# A nanobody against an AbiEi antitoxin

## The target and its site

Our target was a transcriptional regulator of the AbiEi family, the antitoxin of a type IV toxin–antitoxin system.

The target sequence: MIKIDKMKNEFKKHGGVLKTSELNGLGFSSRKINKLMEEGIISRIKHGFYELTDYIPKEEVIIARLFPEAVIFLESAMLNYGYTDRIPPAWQIAVDKNSQKTKYDIEYPLIEPFYLEPKFIDIGIDIIQVDGVEVKIYDRDRTICDVLRYEKKLEEEVFTNAIKRYVEDSKKNVRKLFEYAIIFNIKNKVQTYIRVWL

The starting nanobody: QVQLVESGGALVQPGGSLRLSCAASGFTVSLYIMRWYRQAPGKEREWVAGMPTSPDRNSYEDSVKGRFTISRDDARNTVYLQMNSLKPEDTAVYYCNVNRGRDYWGQGTQVTVSS

The two are predicted to dock like this:
């Protein structure tokens, strides 16, 4: 039916994830949404969010649609920039330390929230496009500042490889690195681990 | 203290071009997402363009895509909006925005596109 085709097109415009309000805007009542689920056409990801049964959204798309305030962080950001070959067991995301922790209580995808001071969350955010959805990720230079800040959480090999690969990365921005270092009060760590190679 | 000062708004004819400026102080523009919004009389403020910290990742509202370009000058700590092929529906007060724990706005600059 034309209405179902419009719905499927709307899903694809949003990377395969729609909210209840977006389905309502297409003329699907709660009753019709429930019928679509019973017929196996759509599935619930969490309360108020749906996916097509025959299309699996990318995990970072699900995260961005469910948690638009979250920023891809630390090892997950490192993987994006090639600063690690290790795939973290959960998506590491930065969120406001004042957030309700139950907000991030989902079975899939696996996420590991890091609760940051609000004043630090908005610094160094880049945007990548994934299947028509904007996904927030920290830029490469902020990511290395996070590696330095979270040295004790990271395995030594992961930490050392990230620093080495950053130094060799022609796309790095050393001016931004030093500006972040001032803001995060990590100038000593930048001098210790990075400056000698620059 | 974060401050944003917009300038460059003017009266222009349809099809004309204009460059808006947003001079920023109290923070470094290259480290934050910088945005332009606009507000036409009797309408809600609407997002126009965004510049994340990587300049090749700029984004635009559909009706301005291909006509408007956001950019910045890091040495002057200033953000720009280059507006080409202006239309009467682009008439609005244009605002610069940054979020640093909360939204900060400039005073706005008026753009009028009329014959």
């Amino acid at each position: 039916m034309i209405k179902i085709d419009k719905m499927k097109n709307e899903f694809k415009k949003h990377g395969g994830v729609l909210k209840t309000s977006e389905l309502n805007g297409l003329g699907f009542s709660s009753r019709k949404i429930n019928k679509l689920m019973e017929e196996g056409i759509i599935s619930r990801i969490k309360h108020g969010f749906y996916e097509l049964t025959d299309y699996i959204p990318k995990e970072e798309v699900i995260i961005a649609r469910l948690f638009p305030e979250a920023v891809i962080f630390l090892e997950s950001a490192m993987l994006n920039y090639g600063y690690t070959d290790r795939i973290p067991p959960a998506w590491q995301i930065a969120v406001d330390k004042n957030s309700q922790k139950t907000k991030y209580d989902i079975e899939y995808p696996l996420i590991e929230p890091f609760y940051l001071e609000p004043k630090f969350i908005d610094i160094g955010i880049d945007i990548i496009q994934v299947d028509g959805v904007e996904v927030k990720i920290y830029d490469r230079d902020r990511t290395i500042c996070d590696v330095l800040r979270y040295e004790k959480k990271l395995e030594e090999e992961v930490f050392t490889n990230a620093i080495k690969r950053y130094v060799e990365d022609s796309k790095k921005n050393v001016r931004k690195l030093f500006e972040y270092a001032i803001i995060f009060n990590i100038k000593n760590k930048v001098q210790t681990y990075i400056r000698v190679w620059l | 203290q974060v401050q944003l000062v917009e300038s460059g708004g003017a009266l222009v004819q349809p099809g004309g071009s204009l460059r808006l400026s947003c001079a920023a102080s109290g923070f470094t523009v290259s480290l934050y997402i910088m945005r332009w919004y606009r507000q036409a009389p009797g309408k809600e403020r609407e997002w126009v363009a965004g510049m994340p910290t990587s300049p090749d990742r700029n984004s635009y509202e559909d009706s301005v895509k291909g006509r408007f370009t956001i950019s910045r000058d890091d040495a002057r700590n200033t953000v720009y909006l280059q507006m080409n092929s202006l239309k009467p529906e682009d008439t609005a007060v244009y605002y610069c925005n940054v979020n640093r724990g909360r939204d900060y706005w400039g005073q706005g600059t008026q753009v009028t596109v009329s014959s």

We number residues sequentially along each chain, without an antibody numbering scheme. On the target, the site ran from a helical stretch carrying P118, K119 and D122, through a turn at I123 and G124, into a strand from I125 to I128. Nearby lay D139 and another helix bearing K176, E179 and Y180.

Every structure and outcome here was predicted by computation, and none was measured. Each candidate was made from, and compared with, the best design so far, which we call the template.

## CDR1 and CDR2 along the turn and strand

We began in the binder's CDR1 with Y32K. Computationally, this candidate bound far less favorably than the template. The tyrosine had rested against target D122 and I123, whereas the lysine variant could not be placed with confidence. A flexible, charged chain may be a poor substitute for a ring here, even beside an aspartate.

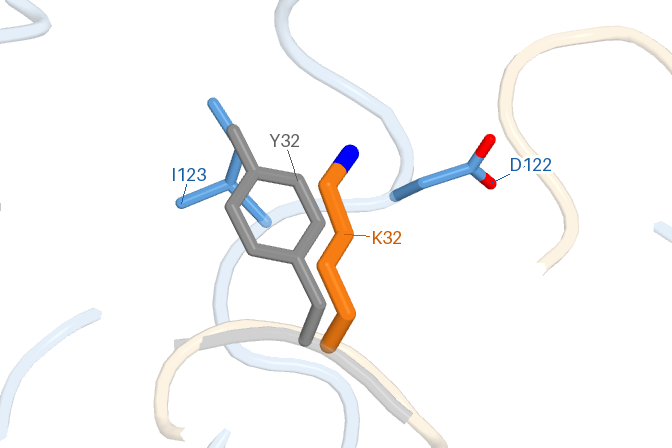
Binder edit Y32K beside target D122 and I123, with the old side chain gray, the new one orange and target residues blue. Each close-up shows one of several predicted models, with close polar atoms joined by dashes; the text goes by what most predictions agree on, which may be fewer bonds.

A quick pass on Y32H suggested little change in predicted binding. Histidine kept the contact with target I123 and, in place of packing on D122, made a hydrogen bond to its backbone. A smaller, more polar ring therefore seemed acceptable, but the template kept its tyrosine.

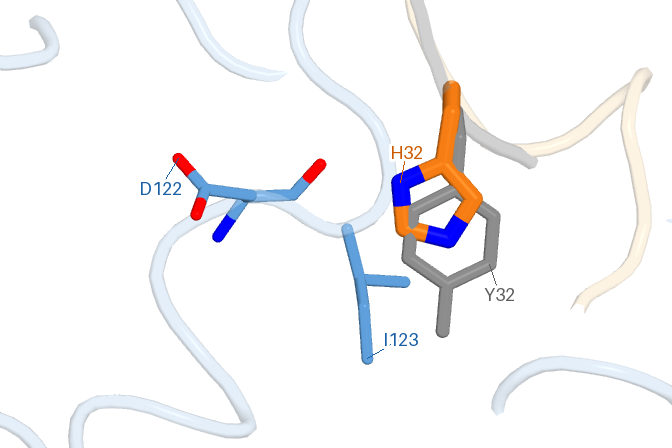
Binder edit Y32H with target D122 and I123.

Next came L31K in CDR1 together with R57I in CDR2. Versus the template, the pair was predicted to bind far worse. L31 had leaned on target K176 and Y180, with its backbone bonded to that of G124, and R57 had hydrogen-bonded to the backbone of target I127. Lysine would bring like charge toward K176, and isoleucine has no side-chain donor. With no reliable pose, though, we could not blame either edit alone.

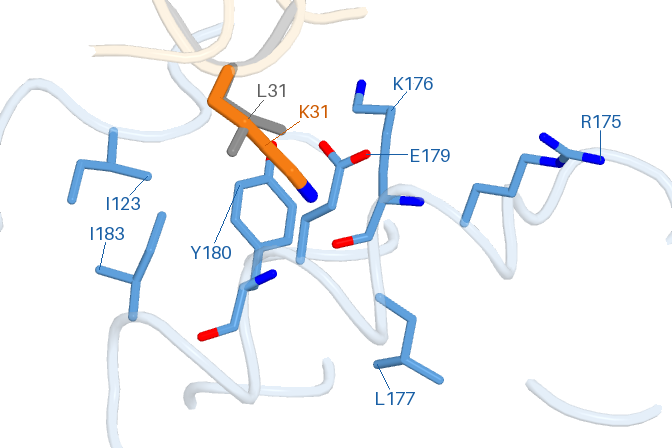
Binder edit L31K, overlaid on the template's pose, among target residues including K176, E179 and Y180.

With S54Q installed in CDR2, the model gave a far inferior binder. The serine had only grazed target D126, and no dependable arrangement emerged for the glutamine. The longer side chain may have been hard to accommodate, but the contacts could not tell us.

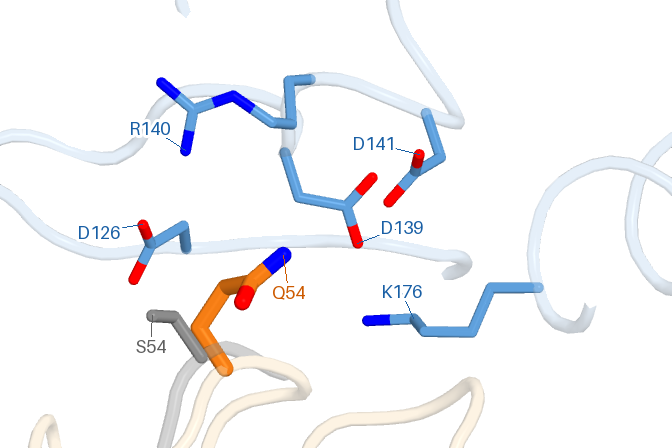
Binder edit S54Q near target D126, D139 and K176.

With R57N, the binder was expected to bind far more tightly. Like the arginine, the asparagine hydrogen-bonded to the backbone of target I127, but it also bonded to D126 and lay against I127. A short amide probably suited the spacing of this strand, with less flexibility to give up on binding. This candidate became the template.

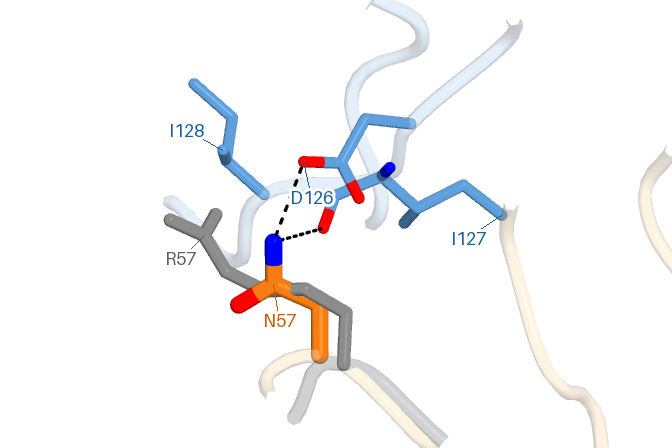
Binder edit R57N with target D126, I127 and I128.

Then came Y32F with P52H in CDR2, and computationally the pair bound far less favorably than the template. Phenylalanine touched target D122 and I123 as tyrosine had. Histidine kept the proline's contact with target I127 but lost D126, and the neighboring binder T53 lost its backbone hydrogen bond to target I125. That cast suspicion on position 52, although this candidate did not separate the edits. We kept the template.

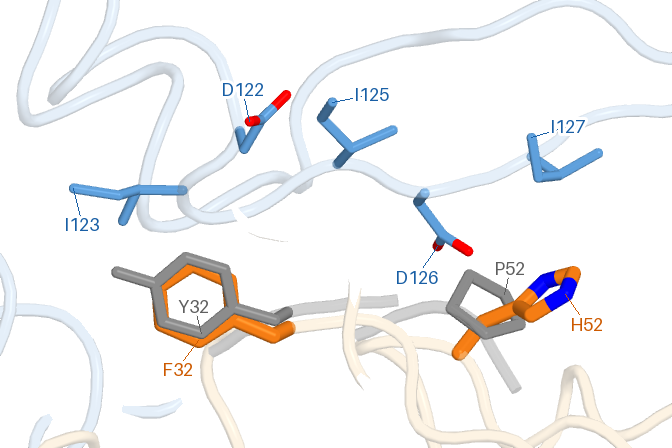
Binder edits Y32F and P52H along target D122, I123 and I125 to I127.

## The helices and the region between them

A quick pass on T28S in CDR1 with G101N in CDR3 looked about neutral for predicted binding. Where the threonine had brushed target E179, serine formed a hydrogen bond. N101 kept the glycine's backbone bond to target D122 and added contact with P118. These peripheral additions brought no clear net gain, and neither edit was carried forward.

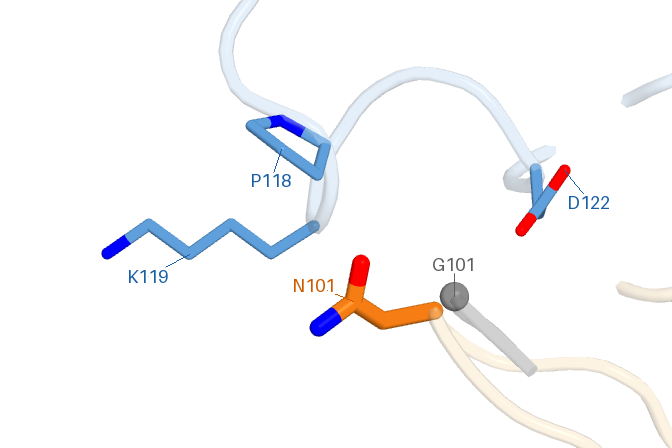
Binder edit G101N beside target P118, K119 and D122.

Versus the template, T53N was predicted to bind far worse. This CDR2 threonine had sat in the middle of the site, lying against target G124, pairing backbone to backbone with I125 and hydrogen-bonding to D139. The asparagine variant yielded no trustworthy pose. We inferred that polarity alone was insufficient, and that threonine's compact, branched shape and hydroxyl placement mattered.

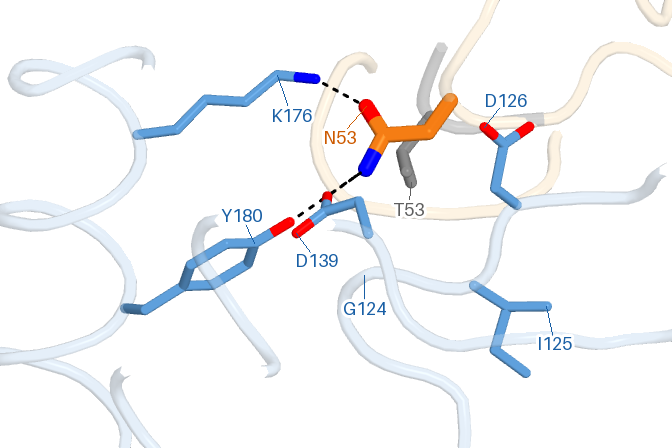
Binder edit T53N among target residues including G124, I125 and D139.

With L31E installed, the candidate was modelled as a far inferior binder. The backbone bond to target G124 survived, as did contact with Y180, but leucine's packing against K176 disappeared. The new carboxylate also sat close to target E179. Lost hydrophobic contact and repulsion between the acids were the likely costs.

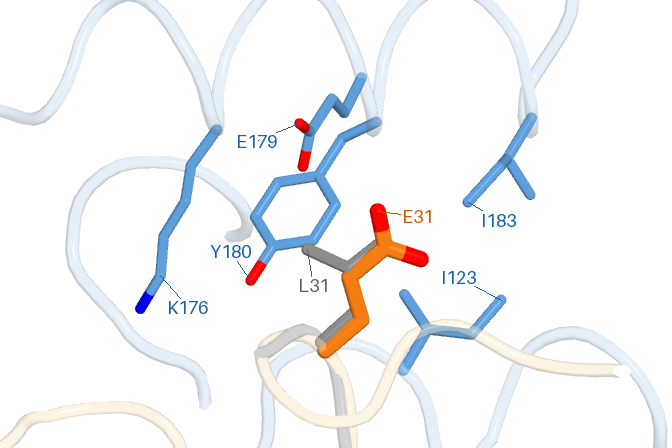
Binder edit L31E facing target I123, K176, E179, Y180 and I183.

With N99K in CDR3, the binder was expected to bind far more tightly. The asparagine had hardly reached target D122, while lysine lay against it and formed a salt bridge. Extra length and a positive charge plausibly turned a near miss into a useful pairing. This became the template, now carrying N57 and K99.

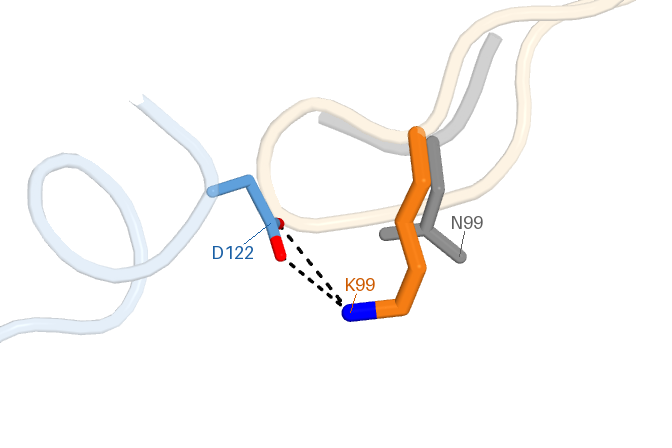
Binder edit N99K with target D122.

Computationally, the binder carrying L31D bound less favorably than that template. Leucine had been packing against target K176, E179 and Y180. Aspartate retained Y180 and the backbone bond to G124 but, like glutamate, put negative charge near E179. Shortening the acid apparently did not remove the mismatch, and leucine stayed.

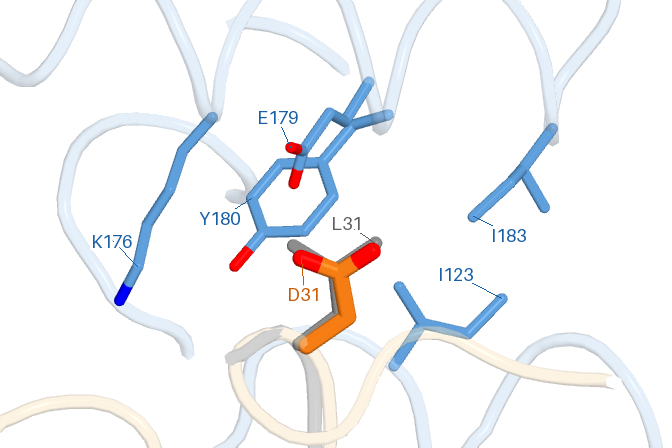
Binder edit L31D facing target I123, K176, E179, Y180 and I183.

## Around the target's D126 and I127

A quick pass on S30E in CDR1 with N57Y in CDR2 pointed to weaker predicted binding. S30 had only skimmed target K176. Glutamate packed against it and formed a salt bridge with target R175, but also came near the like-charged E179. Tyrosine lay on target I127 and gave up asparagine's hydrogen bonds to D126 and the I127 backbone. We could not apportion the loss, and neither edit was kept.

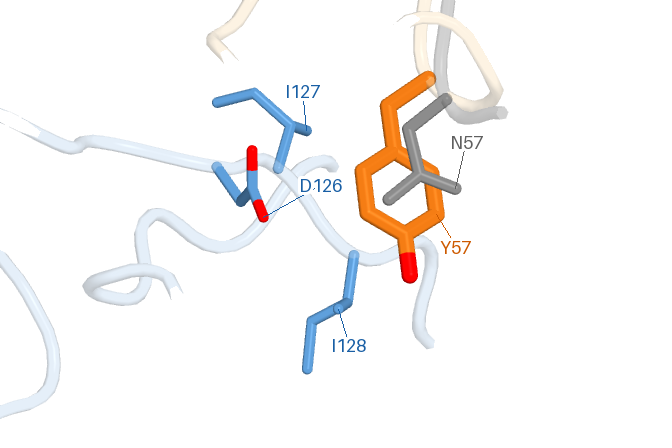
Binder edit N57Y with target D126, I127 and I128.

Versus the template, the reversion N57R was predicted to bind worse. Arginine made a salt bridge with target D126, and binder S54 picked up a hydrogen bond to that same residue. However, the bond from position 57 to the target I127 backbone went, along with binder T53's packing on target I125. Charge pairing seemed not to compensate for a poorer fit along the strand.

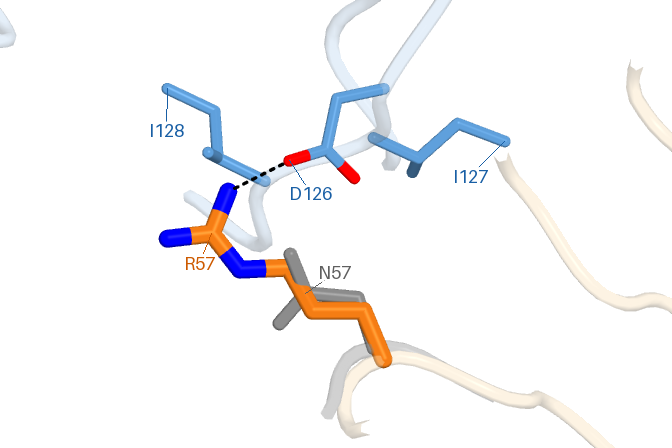
Binder edit N57R beside target D126, I127 and I128.

With P52L installed, the prediction was a far inferior binder. Like histidine earlier, leucine touched target I127 but lost D126. Binder T53 lost both its backbone bond and its packing with target I125, and binder N57 let go of the I127 backbone. Because this edit stood alone, it suggested that the small, rigid proline held CDR2 in the shape its neighbors needed.

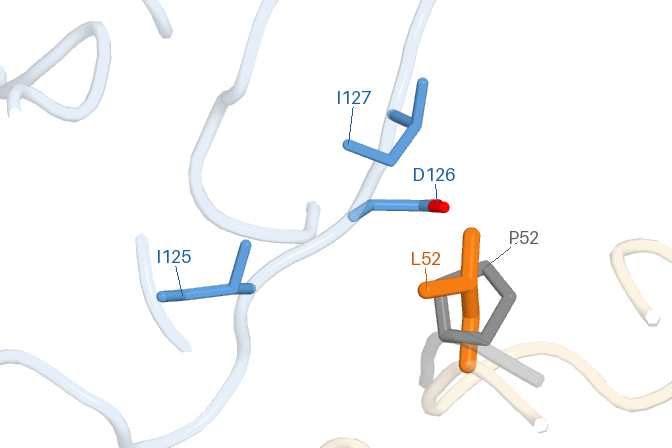
Binder edit P52L against target I125, D126 and I127.

With S54N in CDR2 and R100I in CDR3, the binder was expected to bind more tightly. Asparagine packed against target D126 and hydrogen-bonded to it, where serine had made only glancing contact. Its amide has a shorter reach than that of the glutamine tried earlier, which may have suited the gap. Position 100 stayed marginal, with arginine skirting target D122 and isoleucine skirting K119 and D122. The contacts pointed toward N54, but the gain belonged to the pair, and both edits entered the template.

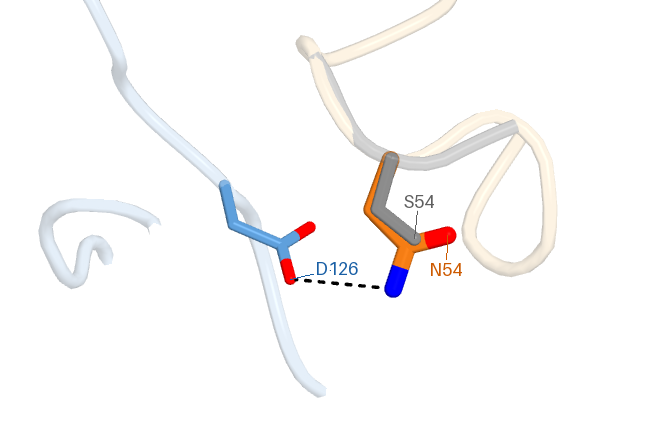
Binder edit S54N with target D126.

We then came to N57R with K99N, which computationally bound far less favorably than the new template. Arginine formed a salt bridge with target D126 and kept the bond to the I127 backbone, but binder N54 lost its hydrogen bond to D126. In CDR3, the salt bridge to target D122 vanished, leaving N99 scarcely in contact. Both parts of the interface had changed, so this result alone could not rank their costs.

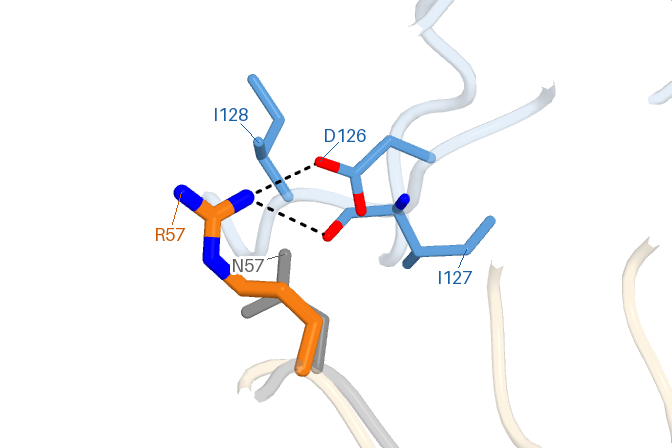
Binder edit N57R, from the candidate also carrying K99N, with target D126, I127 and I128.

A quick pass on N57R alone, on the same template, indicated weaker predicted binding. Arginine again paired with target D126, while the bond to the I127 backbone and binder N54's bond to D126 were both lost. The long side chain may have competed with N54 for the aspartate. The drop was smaller than with K99N included, which supported a contribution from K99, and the template stood.

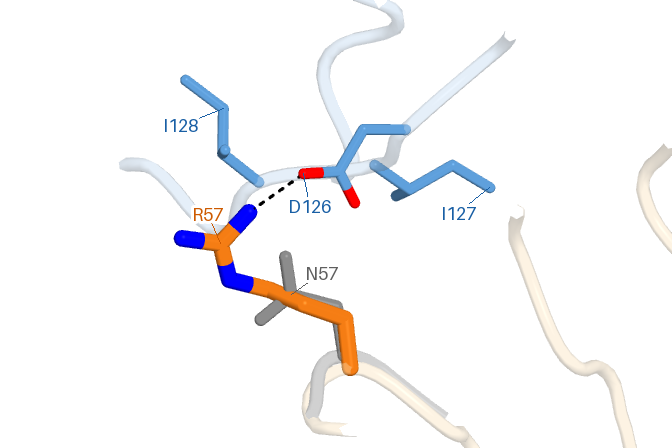
Binder edit N57R, made alone, with target D126, I127 and I128.

Versus the template, N57Y alone was predicted to bind far worse. The ring lay against target I127 and I128, but asparagine's hydrogen bonds to D126 and the I127 backbone were gone. Binder N54 also traded its side-chain bond to D126 for one from its backbone. Covering the isoleucines apparently could not replace well-placed polar contacts.

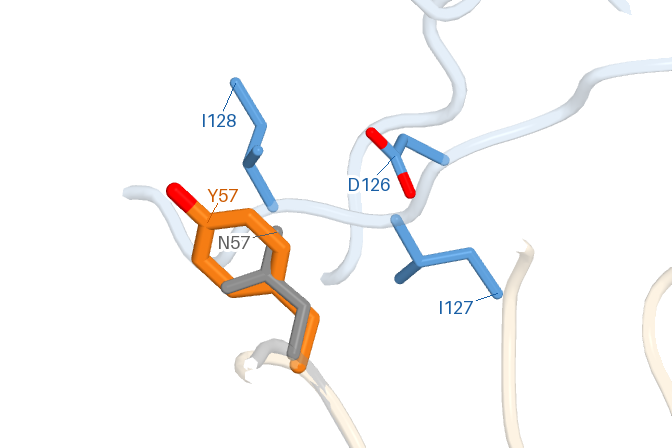
Binder edit N57Y, made alone, against target D126, I127 and I128.

## The interface as a whole

The best design overall carried S54N, R57N, N99K and R100I. It was predicted to bind far better than the starting nanobody, and its interface was modelled with confidence.

Its sequence: QVQLVESGGALVQPGGSLRLSCAASGFTVSLYIMRWYRQAPGKEREWVAGMPTNPDNNSYEDSVKGRFTISRDDARNTVYLQMNSLKPEDTAVYYCNVKIGRDYWGQGTQVTVSS

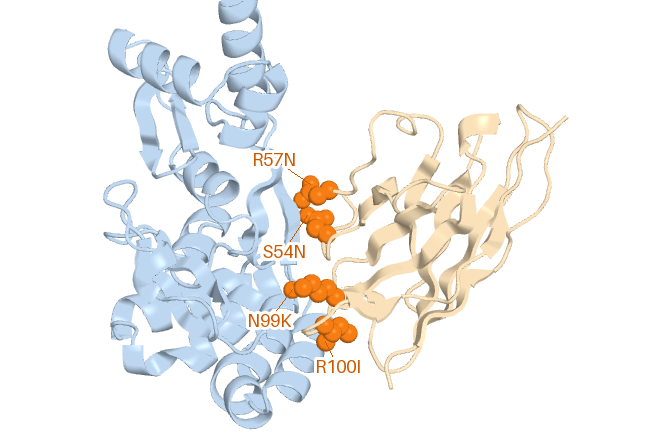
The whole final complex, with the target pale blue, the binder pale orange and side chains that differ from the start as orange spheres.

So what did this target want? Along its strand, the predictions favored a compact CDR2. Binder P52 appeared to set the loop's shape, and T53 paired with the backbone of target I125 while bonding to D139. Position 57 did best as asparagine, engaging both target D126 and the I127 backbone. Asparagine at 54 also bonded to D126, though it was only tested alongside R100I.

At target D122, the predictions favored a long, positive side chain, lysine at binder position 99, with a ring at 32, either tyrosine or histidine, lying against target I123. Facing target K176, E179 and Y180, they favored hydrophobic leucine at binder position 31.

They argued against acids at binder position 31, lysine at 32, bulkier residues at 52, asparagine at 53, glutamine at 54, and arginine or tyrosine at 57. A salt bridge was no guarantee of a predicted gain: the models favored the one added at target D122, but at D126 they preferred a short, neutral amide that fitted the strand.